# A nanobody against a DUF2442 domain

The target was a small DUF2442 domain-containing protein from the Terrabacteria group of bacteria.

Target sequence: MIPKLFQVKPLEGYRLLLEYSNGEKRILDTSYWLEKPMYQELKNVTLFNTVKISGITVMWVNGQDIAPDDLYEYSLPVAVSVII

The starting binder was a nanobody, numbered here sequentially along its chain rather than by an antibody convention.

Starting nanobody: QVQLQESGGGLVQAGGSLRLSCAASGTLSDFNNTGWYRQAPGKERELVAGINNGGNTLYADSVKGRFTISRDNAKNTVYLQMNSLKPEDTAVYYCAVGNWFSGSSTDDVDYWGQGTQVTVSS

The site on the target ran from the loop residues Lys4 and Leu5 into a strand bearing Phe6, Gln7, Val8 and Lys9. It also took in Leu17, Glu19, Ser21 and the region around Ile53. All three of the nanobody's binding loops, CDR1, CDR2 and CDR3, reached this surface.

Every complex described here was modeled, and every binding outcome is a prediction, not a measurement. Each candidate carried one substitution and was compared with the baseline, the best design up to that point.

## The target strand at Phe6 and Gln7

The first candidate, F101P, altered CDR3, where the binder's Phe101 used its backbone to hydrogen-bond with target Gln7. The predicted takeaway was that binding deteriorated sharply. No reliable bound arrangement emerged, so the new contacts could not be read. Proline restricts the backbone and has no amide hydrogen, but losing the phenyl ring may have mattered as much as either property.

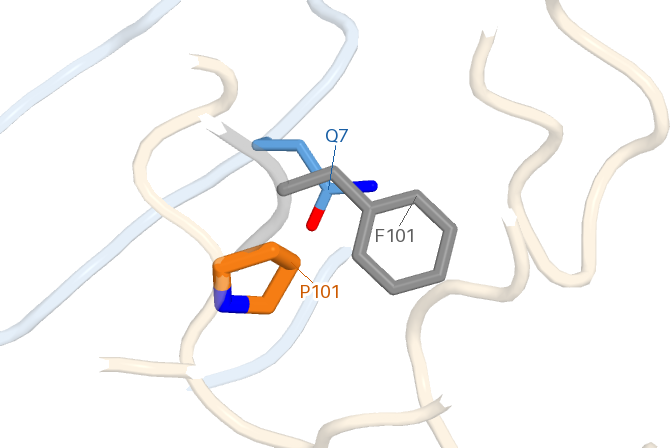
F101P is shown near target Gln7, with the old side chain in gray, the new one in orange and target residues in blue. Only one of the repeated predictions is pictured each time, with dashes for its possible hydrogen bonds; the text counts only contacts that most of the models share.

N52G removed the side chain of Asn52 in CDR2, a residue that lay against target Phe6 and hydrogen-bonded to its backbone. The change seemed to hurt modeled binding badly, and the nanobody could not be placed with confidence. An asparagine amide can pair with exposed backbone groups at a strand's edge, and glycine presumably left that role unfilled.

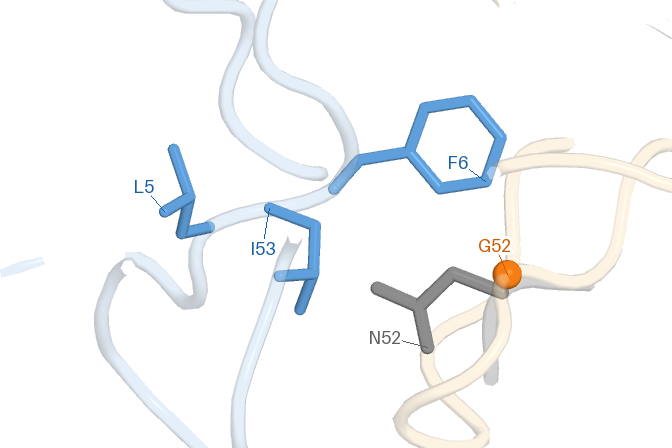
N52G is shown with target Leu5, Phe6 and Ile53.

G50Q added a side chain at the start of CDR2, where Gly50 only grazed target Phe6. Should it be adopted, the prediction ran, the target would be held far more weakly. The model gave no dependable complex. Glycine may have left room for the target's aromatic ring, which a long polar side chain would crowd.

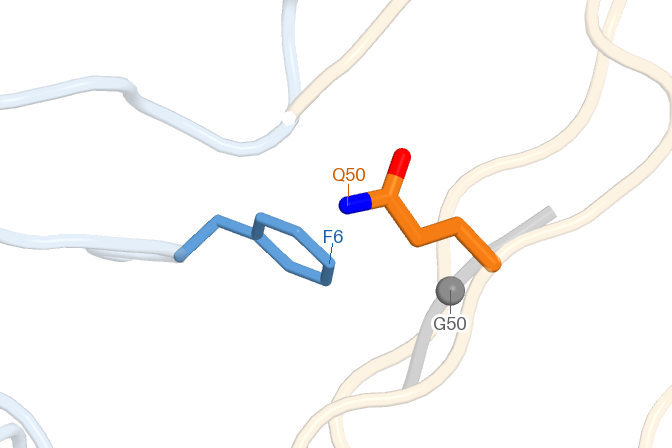
G50Q is shown beside target Phe6.

N52D exchanged the amide of the binder's Asn52, the partner of target Phe6 and its backbone, for a carboxylate. It appeared highly detrimental to predicted binding, again leaving no trustworthy placement. Aspartate has nearly the shape of asparagine, but its charged side chain cannot donate a hydrogen bond and is costly to bury. Shape alone was evidently insufficient here.

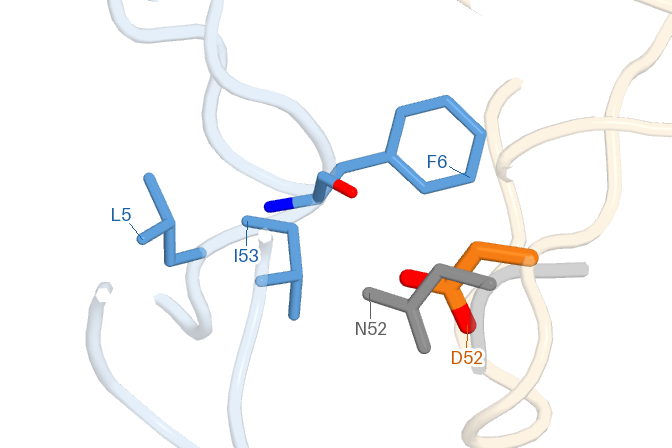
N52D is shown with target Leu5, Phe6 and Ile53.

## CDR2 around target Lys4 and Ser21

N56G stripped back the binder's Asn56, which rested on target Lys4 and made hydrogen bonds to Ser21 and the Leu5 backbone. Incorporating it was predicted to leave affinity about the same, and the baseline stood. Gly56 merely brushed Lys4 and Phe6. The lost bonds apparently contributed little net stability, perhaps because water could replace them.

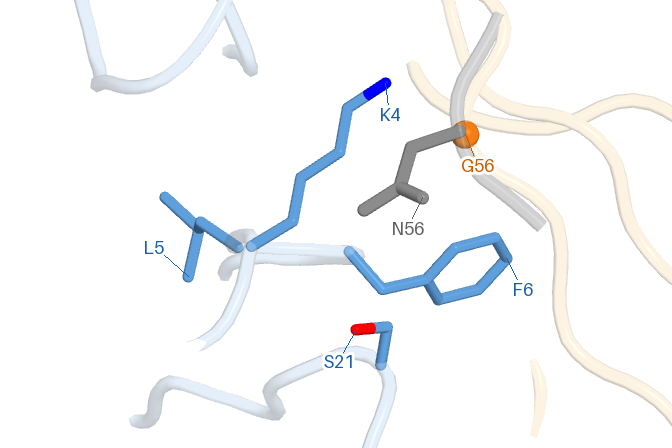
N56G is shown with target Lys4, Leu5, Phe6 and Ser21.

L58Y put an aromatic ring in place of the binder's Leu58, which packed against target Phe6 and Ser21. The computed takeaway was that binding deteriorated. Tyr58 still met Phe6 but no longer lay against Ser21. Its broad, rigid ring probably fitted this surface less well than an aliphatic side chain.

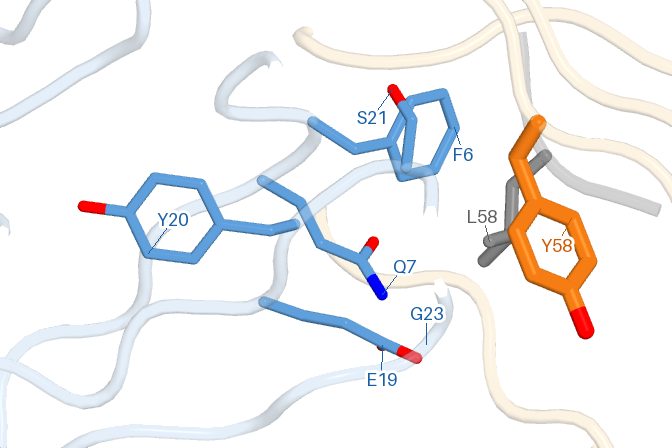
L58Y is shown with target Phe6, Gln7, Glu19, Tyr20, Ser21 and Gly23.

N56M offered a long nonpolar replacement for the binder's Asn56, with its contacts to target Lys4, Leu5 and Ser21. The change seemed to do almost nothing to predicted binding and was not kept. Met56 retained the packing on Lys4, but the hydrogen bonds disappeared, as did the one from the neighboring Thr57 backbone to Ser21. Together with the glycine result, this suggested a permissive position.

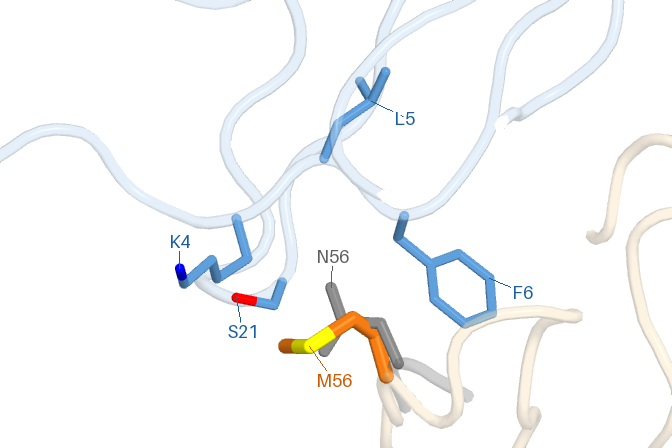
N56M is shown with target Lys4, Leu5, Phe6 and Ser21.

L58M replaced the binder's leucine against target Phe6 and Ser21 with an unbranched side chain. With it adopted, the target was expected to be held about equally tightly, so leucine stayed. Met58 packed on Phe6 and Glu19. Since methionine also gave up Ser21, tyrosine's penalty more likely came from its bulk or rigidity than from that missing contact.

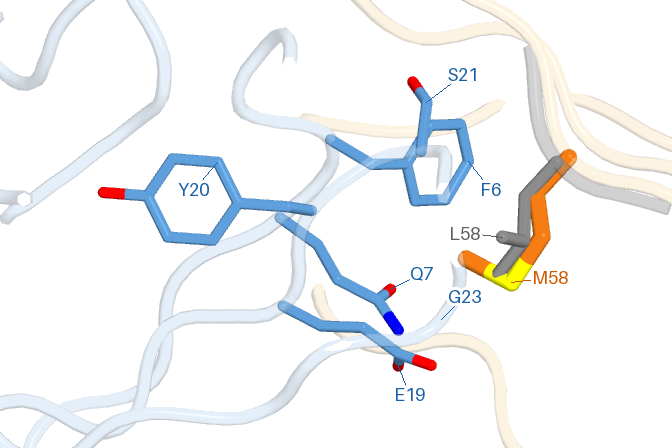
L58M is shown with target Phe6, Gln7, Glu19, Tyr20, Ser21 and Gly23.

T57S took a methyl group from the binder's Thr57, whose backbone hydrogen-bonded to target Ser21. It appeared inconsequential for modeled binding and was set aside. Ser57 made only glancing contact with Phe6 and Ser21. As with N56M, the bond to Ser21 seemed dispensable.

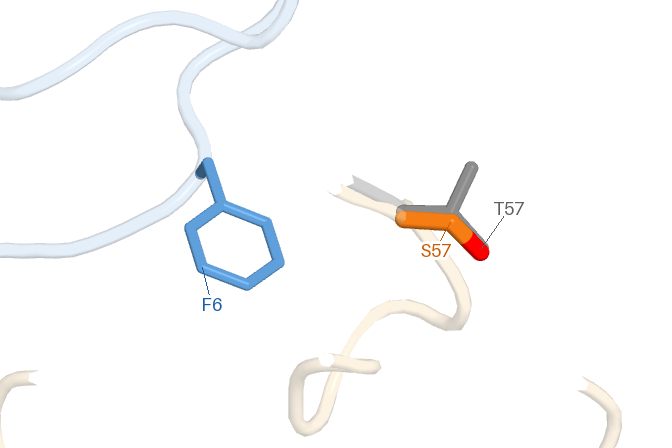
T57S is shown near target Phe6.

## The Ile53 patch and the adjoining strand

G54V introduced a branched side chain at Gly54 in CDR2, which had no persistent contact with the target. Incorporating it was predicted to boost affinity, and this candidate became the baseline. Val54 settled against target Ile53 and Gly55. The likely benefit was burial of nonpolar surface that glycine had been unable to reach.

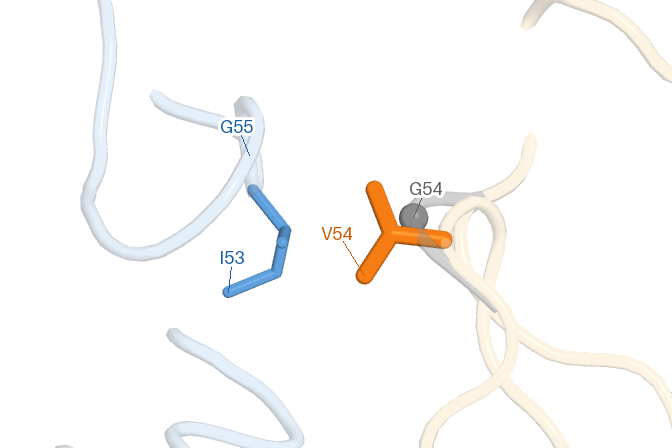
G54V is shown with target Ile53 and Gly55.

F101Y, made on the G54V baseline, added a hydroxyl to the binder's Phe101, whose backbone bonded to target Gln7. The predicted takeaway was a steep deterioration in binding, with no credible complex. Tyrosine can make the same backbone bonds as phenylalanine, so the contacts did not explain this. Given the proline result too, the unmodified ring may have been needed to hold CDR3 in shape.

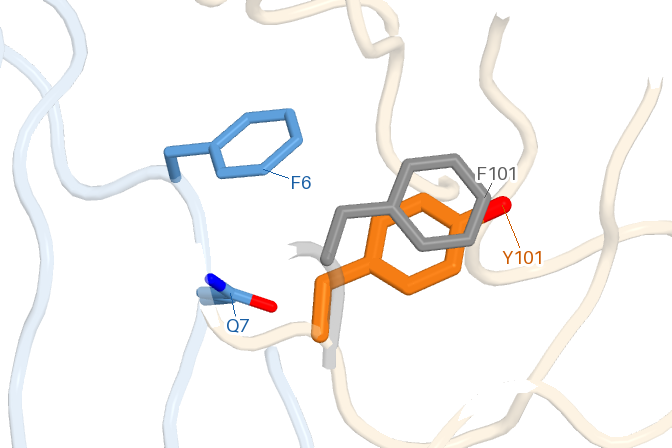
F101Y is shown with target Phe6 and Gln7.

N32Q lengthened Asn32 in CDR1, which in this baseline leaned on target Ile53. The change seemed to make little difference to computed binding and was not retained. Gln32 had no lasting contact with the target, which suggested that the original packing was a minor contribution.

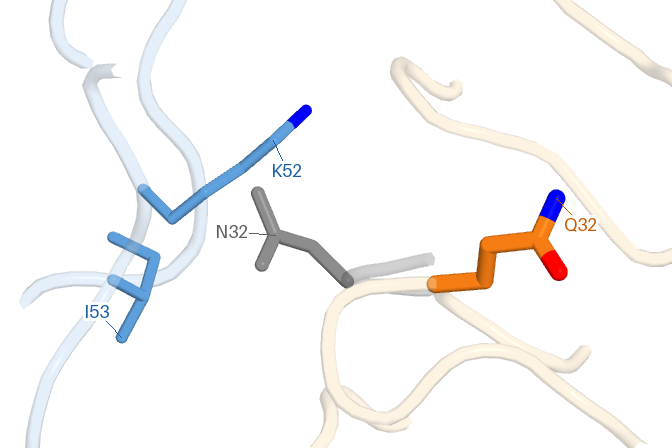
N32Q is shown with target Lys52 and Ile53.

N52T placed a short, branched alcohol where the binder's Asn52 packed on target Phe6 and bonded to its backbone. Were it adopted, the model indicated, the target would be held far more weakly. Thr52 preserved the packing but not the hydrogen bond, and the binder's Asn53 also lost its bond to the backbone of target Ile53. Glycine, aspartate and threonine all lack a side-chain amide, the most plausible requirement at this position.

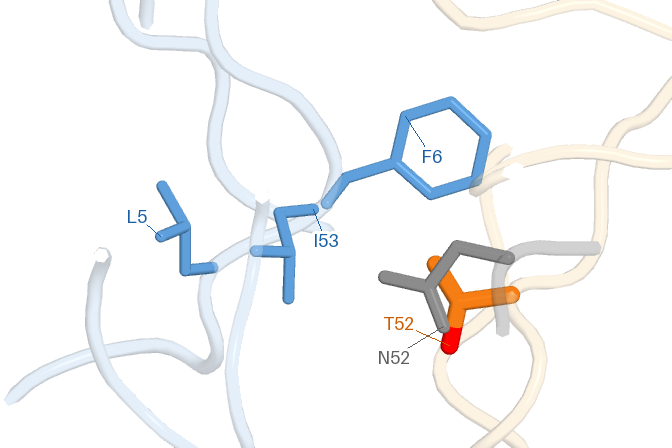
N52T is shown with target Leu5, Phe6 and Ile53.

N53M changed the binder's Asn53, the CDR2 residue hydrogen-bonded to the backbone of target Ile53. It appeared neutral for predicted binding, leaving the baseline as it was. Met53 scarcely reached the isoleucine. The hydrogen bond thus seemed expendable, although a long, flexible side chain brought nothing better.

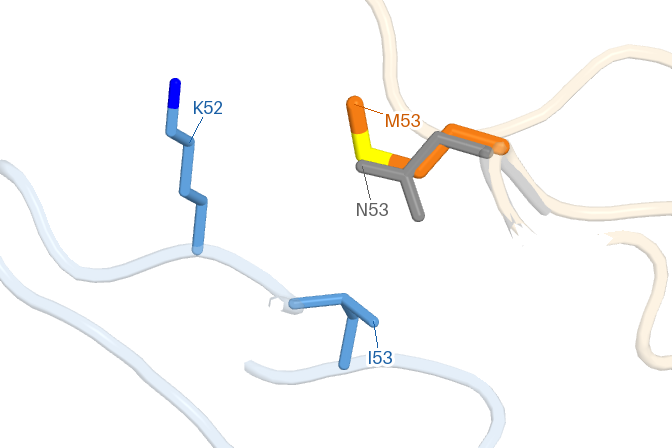
N53M is shown with target Lys52 and Ile53.

N53V substituted a compact nonpolar residue for the same asparagine and its bond to the target Ile53 backbone. Incorporating it was expected to raise affinity, and the baseline became N53V/G54V. Val53 packed against the isoleucine. The contrast with methionine suggested that hydrophobicity paid off only when the shape suited the patch, with a short, branched side chain also losing less freedom on binding.

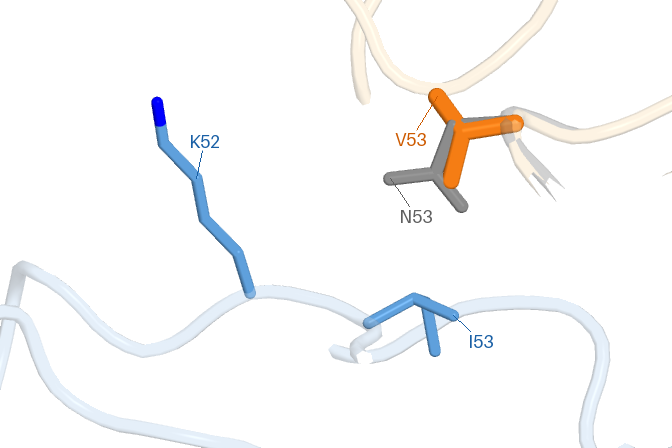
N53V is shown with target Lys52 and Ile53.

## CDR3 and CDR1 along the target strand

D108E extended Asp108 in CDR3, which formed a salt bridge with target Lys9. The modeled takeaway was that binding improved, making N53V/G54V/D108E the baseline. Glu108 kept the salt bridge and also packed against the lysine, while the binder's Asn52 gained a hydrogen bond to the target Leu5 backbone. The extra methylene probably allowed charge pairing and nonpolar contact together, though a small shift of the whole interface may have contributed.

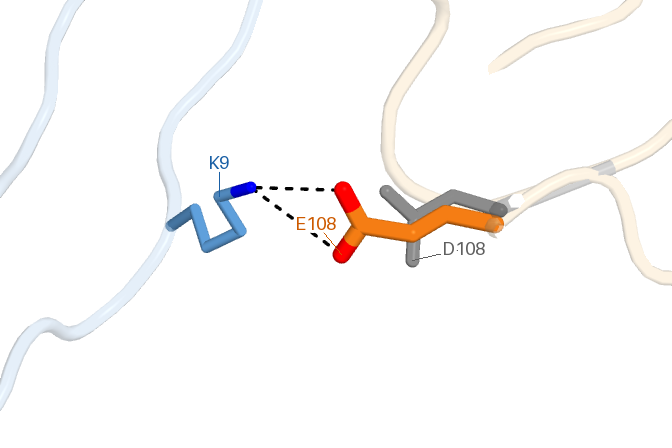
D108E is shown with target Lys9.

N33L put a nonpolar residue of similar size at Asn33 in CDR1, which lay on target Phe6 and hydrogen-bonded to Gln7. The change seemed to hurt predicted binding severely and was rejected. Leu33 packed on both residues but could not make the hydrogen bond. The binder's Asn32 also lost its packing on Ile53 and the bond it had by then formed to the Phe6 backbone. The amide probably helped to align CDR1 with the strand, a role that packing did not replace.

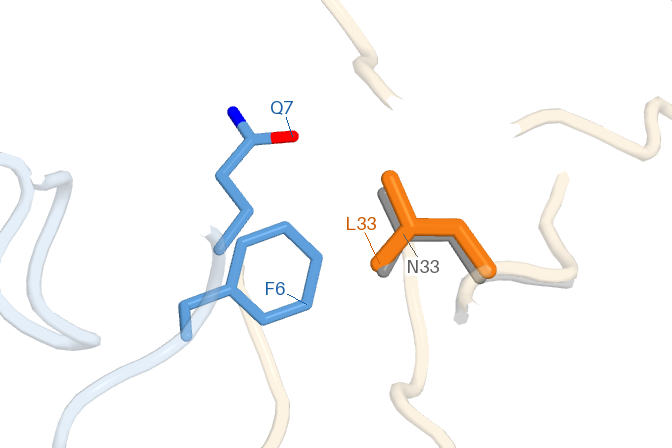
N33L is shown with target Phe6 and Gln7.

N32Q was tried again on this baseline, where the binder's Asn32 touched target Ile53 and bonded to the Phe6 backbone. Should it be adopted, the target was predicted to be held about as tightly, so asparagine remained. Gln32 moved onto target Lys52 and bonded to the Ile53 backbone, while the binder's Asn52 lost its bond to Leu5. These gains and losses may simply have balanced.

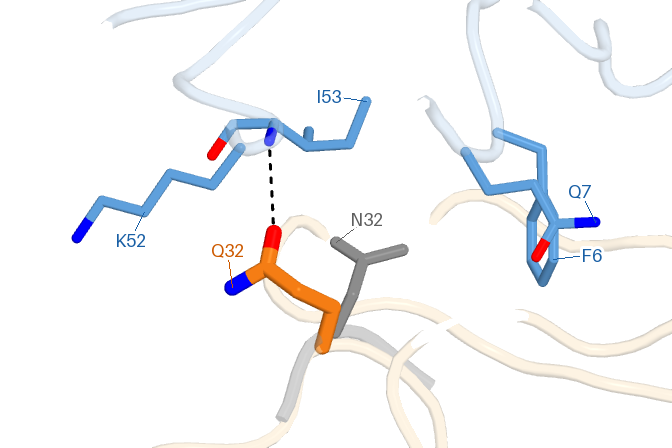
N32Q is shown with target Phe6, Gln7, Lys52 and Ile53.

## The interface as a whole

The best design was N53V/G54V/D108E. It was predicted to bind far better than the starting nanobody, and its interface was modeled with confidence.

Final nanobody: QVQLQESGGGLVQAGGSLRLSCAASGTLSDFNNTGWYRQAPGKERELVAGINVVGNTLYADSVKGRFTISRDNAKNTVYLQMNSLKPEDTAVYYCAVGNWFSGSSTDEVDYWGQGTQVTVSS

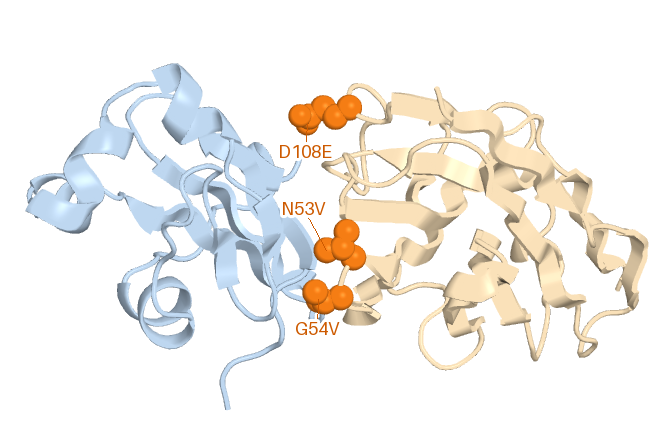
The final complex is shown with the target in pale blue, the binder in pale orange and the side chains that differ from the start as orange spheres.

The predictions favored a precise polar core around target Phe6 and Gln7. The binder's Asn52 bonded to the Leu5 and Phe6 backbone, and Asn33 bonded to Gln7, with both packing on Phe6. They also favored keeping glycine at binder position 50 and phenylalanine at 101. Trp100 covered target Gln7, Val8, Lys9 and Leu17, but was never varied, so its importance remained untested.

Around that core, the predictions favored valines at binder positions 53 and 54 for the target's Ile53 and Gly55 patch, glutamate at 108 for Lys9, and an aliphatic leucine or methionine at 58 beside Phe6. Positions 32, 56 and 57 tolerated the substitutions tried without gaining from them. The changes to avoid, by these predictions, were removing the amide at 33 or 52, filling position 50 with glutamine, putting tyrosine at 58, and replacing Phe101 with proline or even its close relative tyrosine.